The starting design is an antibody Fv modelled against a mostly helical surface of an ATP-cone domain-containing protein from an Oscillospiraceae bacterium. All structures and effects here come from computational prediction, and none has experimental confirmation.

Target: MRIIKRSGQNEKFSLNKLRLSVTYASDRSGKPLNKGDLDVVVSEIMQIIGNRDSIKSVHIKMITAGVLYVLGFREISKQYSDFKV

Starting design: VH: DVQLQESGPSLVKPSQTLSLTCSVTGDSRTSYAWSWIRKFPGNRLEYMGYVTSSGSTFYNPSLKSRISITRDTSKNQYYLDLNSVTTEDTATYYCANGSLNYWGQGTLVTVSA VL: DIVLTQSPATLSVTPGNSVSLSCRASQSVDFALHWYQQKSHESPRLLIKFAGFSVSGIPSRFSGSGSGTDFTLSINSVETEDFGMYFCQQTHDKSYTFGGGTKLEIK

Here is the predicted structure of the unmutated complex.
Amino acid sequence: MRIIKRSGQNEKFSLNKLRLSVTYASDRSGKPLNKGDLDVVVSEIMQIIGNRDSIKSVHIKMITAGVLYVLGFREISKQYSDFKV
Amino acid sequence: DVQLQESGPSLVKPSQTLSLTCSVTGDSRTSYAWSWIRKFPGNRLEYMGYVTSSGSTFYNPSLKSRISITRDTSKNQYYLDLNSVTTEDTATYYCANGSLNYWGQGTLVTVSA
Amino acid sequence: DIVLTQSPATLSVTPGNSVSLSCRASQSVDFALHWYQQKSHESPRLLIKFAGFSVSGIPSRFSGSGSGTDFTLSINSVETEDFGMYFCQQTHDKSYTFGGGTKLEIK
């Protein structure tokens, strides 16, 4: 799967990069996710994304922030959203 | 793919507890949150709450004093208990995953004297 | 609670024509707005997450747009299998409110 950046550039999707971006926001929140909750968050994101050839980076960001919010990790969702500001 | 099936009584008397089971089958190797949703007569939907595999819960504030959602991970089953029901709790009850992209078929529960 | 108002309540359309369904929130929900379809005797089906993201397996004729308080579900070239109820849902606050629905029916 390819990620389409705002610049128009492509990069290969990496599950590890997704996990690291969530972990970074989690660590900034003061109440870090444990591995079990991180696995749930990542699993829910991947269920929404499904199988597709490409996805825009803005959509991955919106989905990740939204999943964190819905699952009750609201400070982590805020930290994740603020990361690119 | 994941399959969900609701089970429990179709008729409950007022003031009793409504108890339902969601049985999950298929590929469940990934961890999920498991949700309950209900549809009232007249097509109004209400999100009730969820439980995660780790036991964390979230309840709709409108139900928080009456609702309990629990799990038995060894049976891959998830339970809804709604206390002190009235006729206004008559609805079709659905279980679903946290993303709401897998739903059970629904079970109609009627609350009547 | 955040109230979601869907309009119209009923929308009659001839297959092949395009339609738009409206969902308006009583206060901003940012992008935390989702769309579901429910046909008679079926469970709800997730179509759109987070305002504009079509989930896997949803026909390309379905699309979503909007942010904040005003959201639209568009169906290009309606097919006979598209008739049924359409609901929006917000997850911005902890009530996770659904809209009252729009019935899409054959003209």

Numbering runs sequentially along each chain. H: and L: mark the binder's heavy and light chains, and unprefixed residues belong to the target.

The heavy chain sits mainly through hydrogen bonds, including H:Ser99 to Glu44, H:Tyr32 to Gln47 and H:Tyr50 to the Leu71 backbone. The light chain's contacts are largely hydrophobic. L:Phe50 and L:Phe53 cover the area around Ile63, L:Phe31 rests on Met62, and L:Thr91 and L:Tyr96 meet Val70.

Round 1 swaps L:Gly52 to Met and L:Val55 to Met, both in or beside CDR-L2. The pair may render the binder more potent than the starting design. Position 52 goes from no stable contact to lying against His59, while position 55 trades a faint touch on Ile48 and Arg52 for one on Gln47. The pose also moves: H:Tyr50 leaves Leu71 to hydrogen-bond with Arg74, H:Asn101 bonds to Gln47, and L:Lys94 ends up near the like-charged Arg74. Covering His59 plausibly helps, though neither swap is tested alone. This becomes the working design.

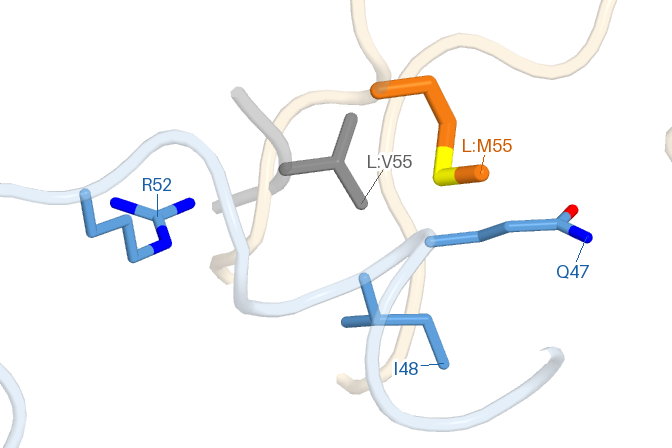
L:Val55 to Met near Gln47, Ile48 and Arg52, with the old side chain gray, the new one orange and target residues blue. The close-ups each come from a single predicted structure, whose polar contacts are dashed; a bond that most other predictions lack is treated as absent in the text.

Round 2 swaps H:Thr30 to Gln, H:Ser99 to Tyr and L:Lys94 to Gln. This binder is predicted to stick less well than the working design and is set aside. Position 30 stays marginal, and L:Gln94 still lies against Arg74, now without the repulsion. In CDR-H3, H:Tyr99 leans on Glu44 and Ile48 but gives up serine's hydrogen bond to Glu44, and the H:Asn101 bond to Gln47 goes too. Those polar losses may outweigh the charge relief.

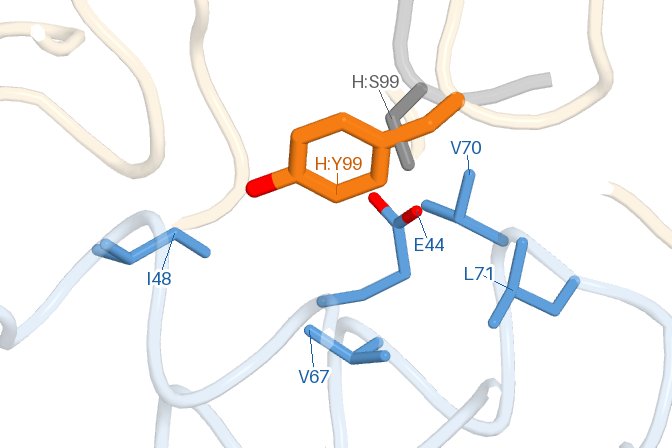
H:Ser99 to Tyr, with Glu44, Ile48, Val67, Val70 and Leu71.

Round 3 installs H:Asn97 to Thr and L:Lys49 to Arg, and the result is expected to prove an inferior binder. Threonine loses asparagine's glancing contact with Glu44, while the framework arginine rests on Ile48 as lysine did. These small differences do not explain the drop. Neither swap is kept.

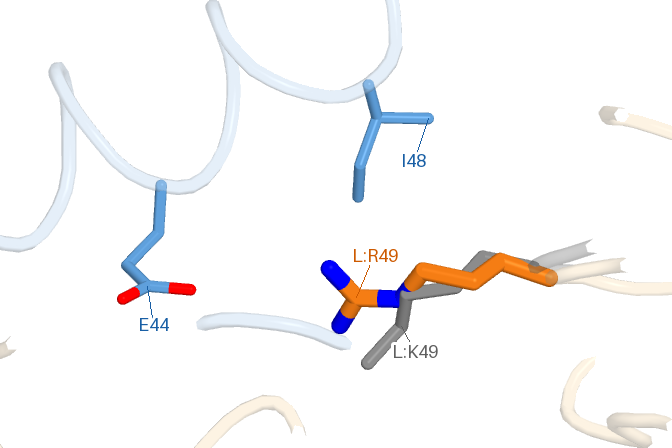
L:Lys49 to Arg beside Glu44 and Ile48.

Round 4 combines L:Phe31 to Tyr, L:Lys49 to Glu and L:Asp93 to Asn. As a result, predicted affinity falls sharply. L:Tyr31 stays on Met62 and position 93 remains peripheral. L:Glu49 leaves Ile48 for a salt bridge with Arg52 and a hydrogen bond to His59, but the pose shifts, and L:Phe50 slides off Ile48 and Gly66 onto Met62. An attractive charge pair apparently cannot pay for the rearranged packing. The working design stands.

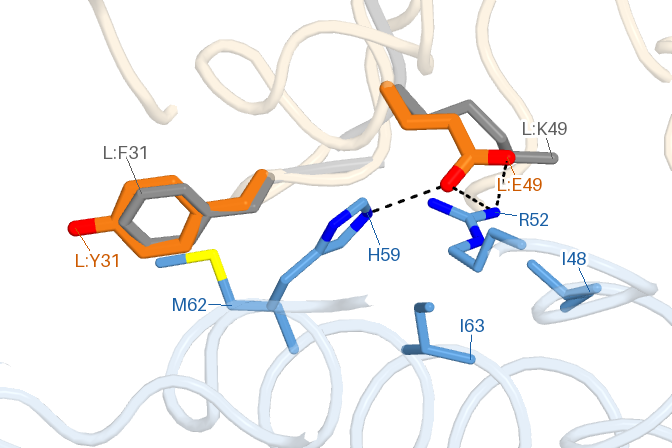
L:Lys49 to Glu and L:Phe31 to Tyr near Ile48, Arg52, His59 and Met62, with the old binder laid onto the new pose.

Round 5 swaps L:Phe31 to Ile in CDR-L1. Relative to the working design, this leaves the modelled association about unchanged. Isoleucine covers Met62 as the ring did, suggesting that aromaticity is dispensable here, while L:Lys94 loses its packing on Arg74. The swap is not adopted.

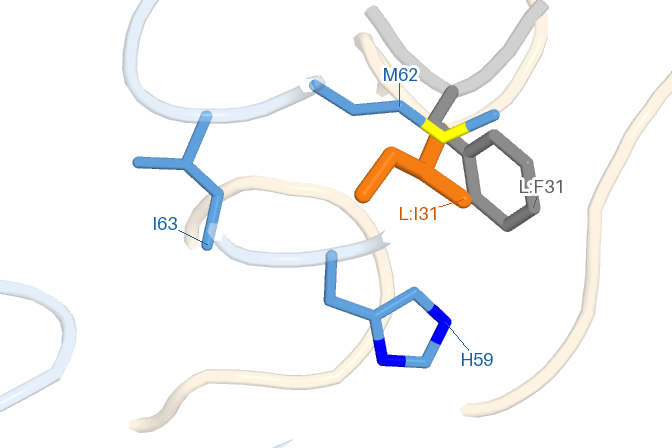
L:Phe31 to Ile beside His59, Met62 and Ile63.

Round 6 swaps H:Tyr32 to Ile, L:Asp93 to Ser and L:Lys94 to Leu. In terms of predicted binding, this is a large improvement. In CDR-H1, isoleucine keeps the contacts tyrosine has in this pose, with Asp37, Val40 and Phe73, and adds Leu71. In CDR-L3, position 93 still only grazes Tyr69, but L:Leu94 removes the positive charge beside Arg74, nestles against Arg74 and Tyr69, and bonds to Tyr69 through its backbone. L:Tyr96 exchanges a hydrogen bond to Arg74 for contact with Val70. Better hydrophobic fit and less repulsion are both plausible causes. All three swaps enter the working design.

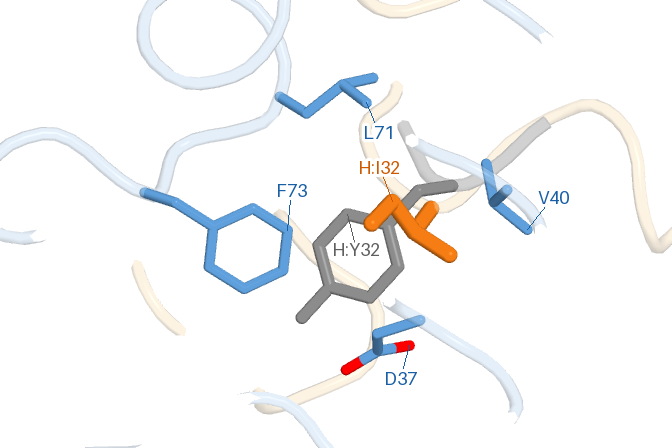
H:Tyr32 to Ile among Asp37, Val40, Leu71 and Phe73.

Round 7 swaps H:Gly98 to Leu in CDR-H3, which may render the binder far less potent. Glycine only brushes Val70, whereas leucine presses on Val70 and Leu71. However, H:Ala33 loses Leu71, H:Tyr50 loses Gly72 and L:Phe53 loses Ile55. The added bulk seems to wedge its neighbours away from the target. Glycine stays.

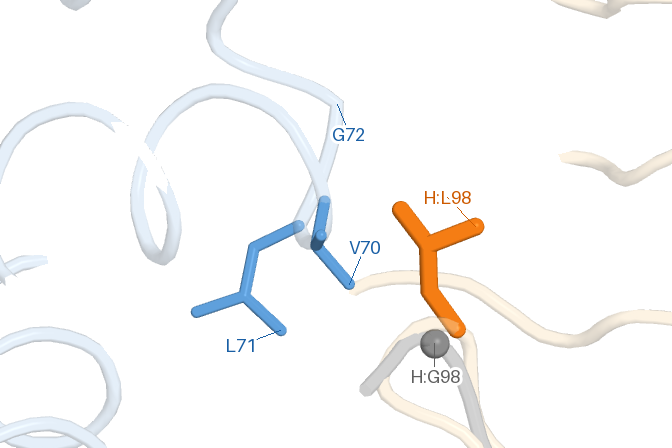
H:Gly98 to Leu beside Val70, Leu71 and Gly72.

Round 8 swaps H:Ser31 to Trp and L:Tyr96 to Trp. The binder bearing them is predicted to stick much less well. H:Trp31 finds no lasting contact where serine grazed Val40, and L:Trp96 covers Tyr69 and Val70 just as tyrosine did. The larger rings gain no new partners, though the contacts leave the size of the loss unexplained. Both are dropped.

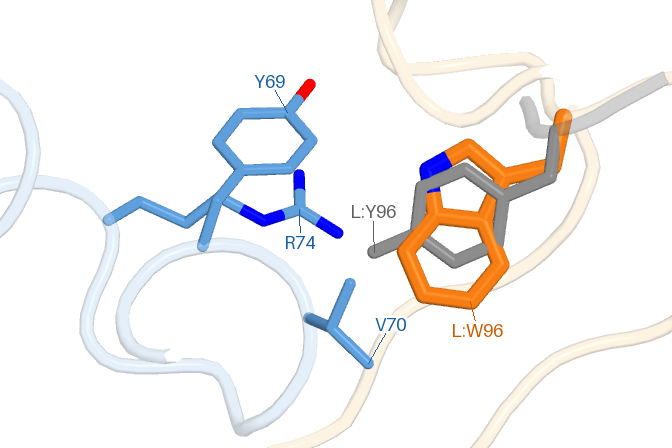
L:Tyr96 to Trp near Tyr69, Val70 and Arg74.

Round 9 returns to L:Phe31 to Ile. With it installed, the binder is expected to prove superior to the working design. Both side chains lie against His59 and Met62, so the contacts do not explain the gain. The swap was neutral before the round 6 changes, which suggests that its value depends on the rest of the interface. It is carried forward.

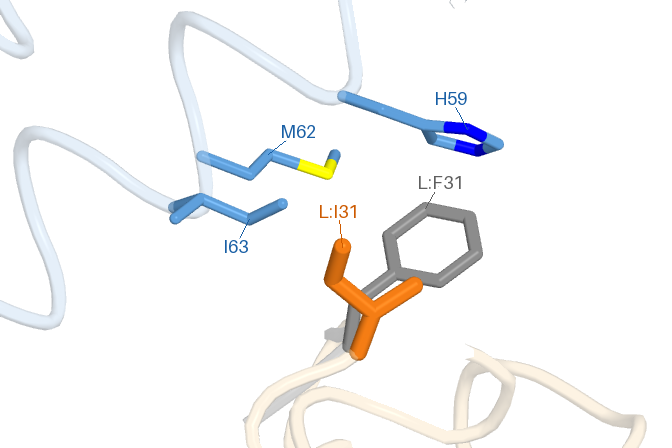
L:Phe31 to Ile with His59, Met62 and Ile63.

Round 10 swaps H:Asn101 to Tyr in CDR-H3, and computed affinity decreases steeply. Asparagine at this point only skims Glu44 and Gln47. Tyrosine lies against Gln47, and L:Met55 now does too. The ring may suit this polar edge poorly, but no lost packing or hydrogen bond accounts for the result. Asparagine is retained.

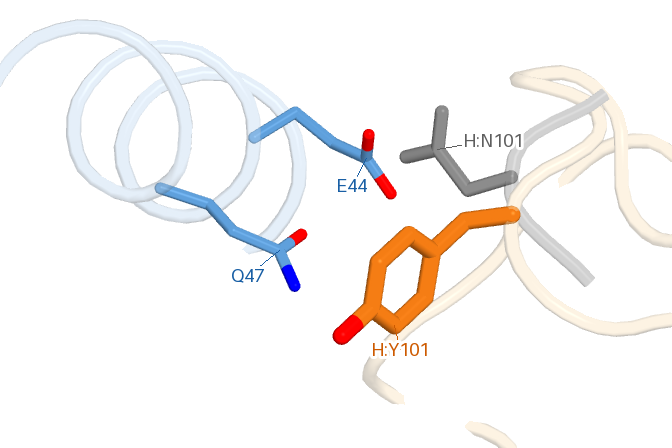
H:Asn101 to Tyr beside Glu44 and Gln47.

Round 11 swaps L:Thr91 to Asn and L:Tyr96 to Val. Relative to the working design, the pair greatly weakens the predicted association. L:Asn91 still meets Val70, though with a more polar group, and L:Val96 no longer holds Tyr69 or Val70. Uncovering this hydrophobic patch is a likely cost. Neither swap stays.

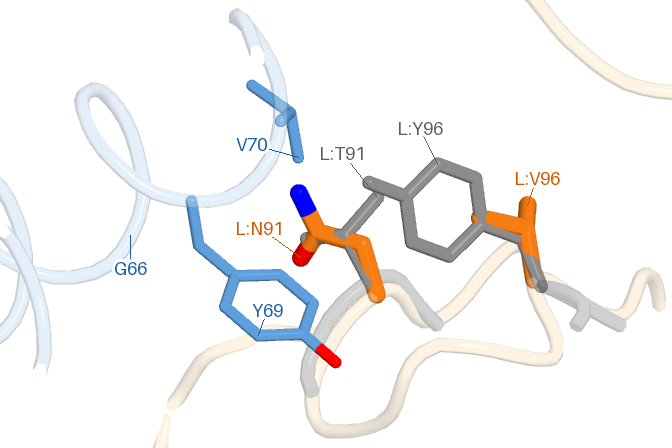
L:Thr91 to Asn and L:Tyr96 to Val near Gly66, Tyr69 and Val70.

Round 12 swaps H:Tyr50 to Gln, H:Ser99 to Asn and L:Phe53 to Trp. For modelled binding, this is a long step backward. H:Gln50, in CDR-H2, trades packing on Gly72 for hydrogen bonds to Arg74 and the Val70 backbone, and H:Asn99 preserves the bond to Glu44. L:Trp53 keeps most of phenylalanine's partners but misses Ile49. Elsewhere, L:Ile31 loses His59 and L:Tyr96 loses Val70. The new hydrogen bonds appear not to offset the looser packing, and the set is rejected.

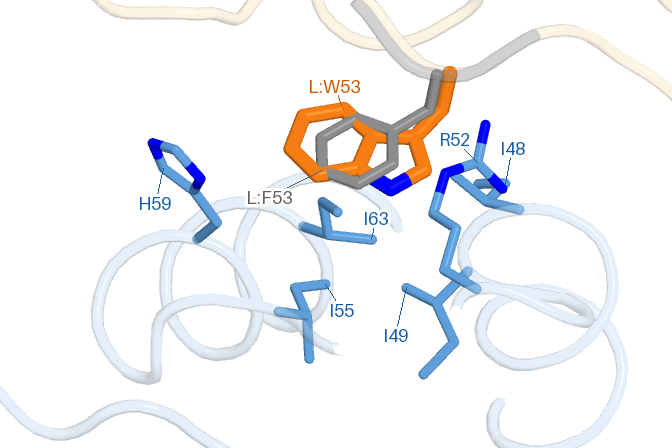
L:Phe53 to Trp among Ile48, Ile49, Arg52, Ile55, His59 and Ile63.

Round 13 swaps L:Ile31 to Gln, L:Phe50 to Tyr and L:Leu94 to Val. Together they may render the binder less potent. L:Gln31 holds Met62 but not His59, L:Tyr50 adds Met62 to the ring's partners, and L:Val94 keeps leucine's contacts. H:Asn101 regains its bond to Gln47 while L:Tyr96 loses Val70. Polar groups on a greasy surface could be the cost, though no swap is isolated. The working design is unchanged.

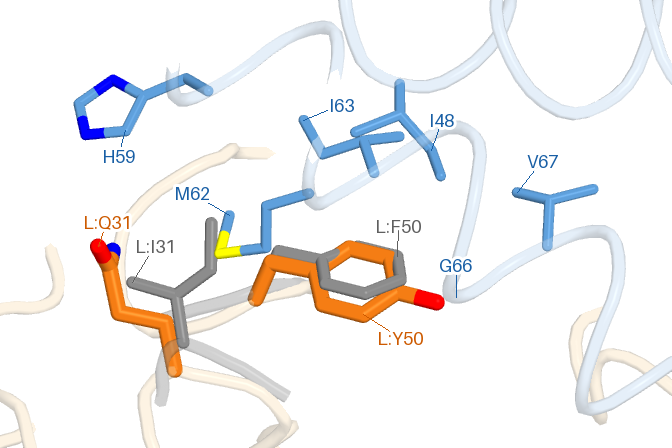
L:Phe50 to Tyr and L:Ile31 to Gln near Ile48, His59, Met62, Ile63 and Gly66.

Round 14 swaps L:Phe53 to Arg and L:Tyr96 to Phe. This binder is predicted to stick far less well and is discarded. Its placement is too uncertain to read new contacts from. In the working design, L:Phe53 lies among Ile48, Ile49, Ile55 and Ile63 and beside Arg52, a poor setting for a positive charge. That makes arginine the likelier cause, although losing the hydroxyl at position 96 may contribute.

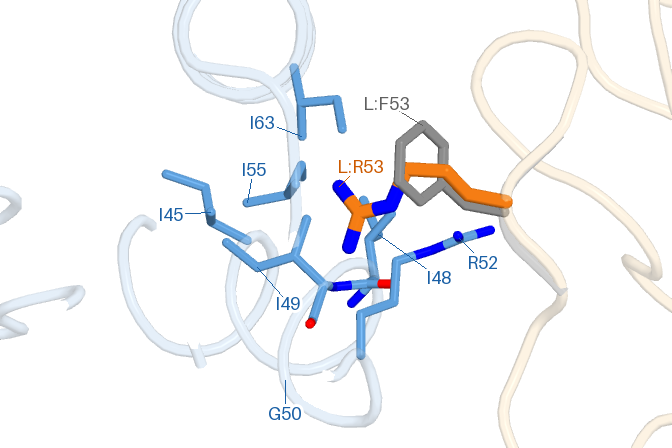
L:Phe53 to Arg near Ile48, Ile49, Arg52, Ile55 and Ile63, with the variant laid onto the earlier design's pose.

Round 15 installs L:Phe50 to Leu, and the binder is expected to prove greatly inferior. Phenylalanine spans Ile48, Ile63 and Gly66, while leucine reaches only Gly66. The pose shifts, and despite some new contacts, H:Ile32 loses Asp37, H:Ala33 loses Leu71 and L:Ile31 loses His59. A broad, flat ring seems necessary over the space that the target's glycine leaves open. Phenylalanine stays.

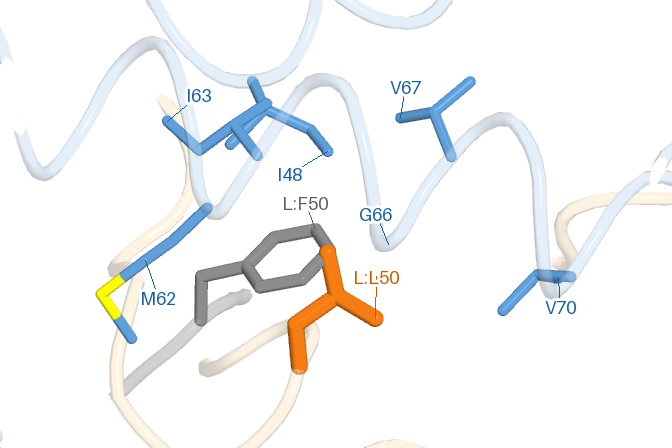
L:Phe50 to Leu near Ile48, Met62, Ile63 and Gly66.

Round 16 swaps H:Ile32 to Gly, and predicted affinity decreases. Contact with Asp37, Val40, Leu71 and Phe73 shrinks to a faint touch on Leu71, and a renewed bond from H:Asn101 to Gln47 does not make up for it. This single swap suggests that the isoleucine side chain contributes in its own right, and isoleucine is kept.

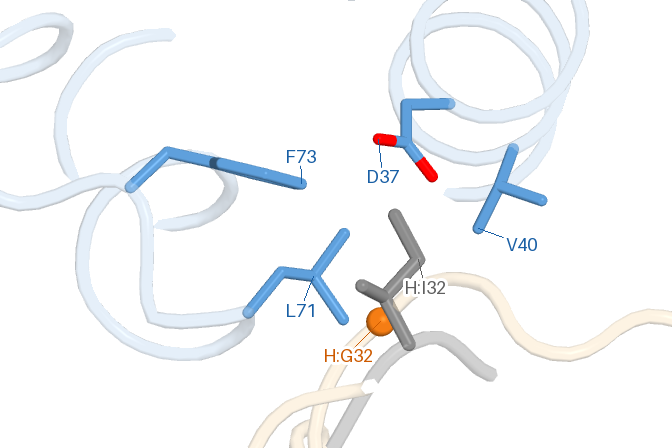
H:Ile32 to Gly with Asp37, Val40, Leu71 and Phe73.

Round 17 swaps L:Ser54 to Arg in CDR-L2, which leaves the computed association essentially unaltered. Serine only skims Asn51 and Arg52, and arginine settles on nothing, so it probably faces solvent. The swap is not taken.

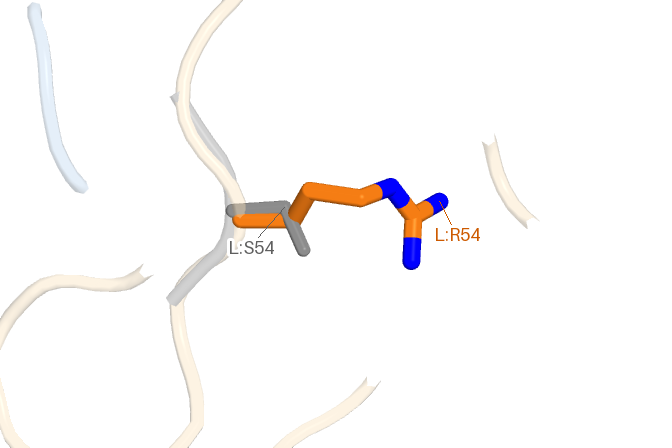
L:Ser54 to Arg, with no target residue close enough to be drawn.

The best design overall is the one from round 9, with a confidently modelled interface and much stronger predicted binding than the start. It carries H:Ile32, L:Ile31, L:Met52, L:Met55, L:Ser93 and L:Leu94.

Final design: VH: DVQLQESGPSLVKPSQTLSLTCSVTGDSRTSIAWSWIRKFPGNRLEYMGYVTSSGSTFYNPSLKSRISITRDTSKNQYYLDLNSVTTEDTATYYCANGSLNYWGQGTLVTVSA VL: DIVLTQSPATLSVTPGNSVSLSCRASQSVDIALHWYQQKSHESPRLLIKFAMFSMSGIPSRFSGSGSGTDFTLSINSVETEDFGMYFCQQTHSLSYTFGGGTKLEIK

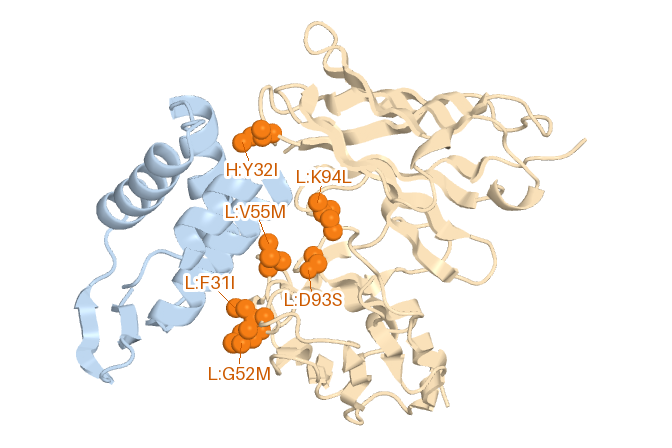
The whole final complex, with the target pale blue, the binder pale orange and side chains that differ from the start as orange spheres.

For this target, the predictions favor closely fitted hydrophobic coverage. L:Phe50 and L:Phe53 carry the isoleucine-rich patch around Ile48 and Ile63, with aliphatic L:Ile31 and L:Met52 alongside at His59 and Met62. H:Ile32 supplies a branched nonpolar side chain for Val40, Leu71 and Phe73. Around Tyr69, Val70 and Arg74, the favored set is L:Thr91, uncharged L:Leu94 and aromatic L:Tyr96. The Glu44 hydrogen bond from small, polar H:Ser99 also looks worth keeping, although the evidence for these last positions comes from combined swaps.

The predictions disfavor bulk at H:Gly98, a ring at H:Asn101, shrinking L:Phe50 or H:Ile32, and probably charge at L:Phe53. They also caution against a new salt bridge or hydrogen bond that comes at the expense of existing packing.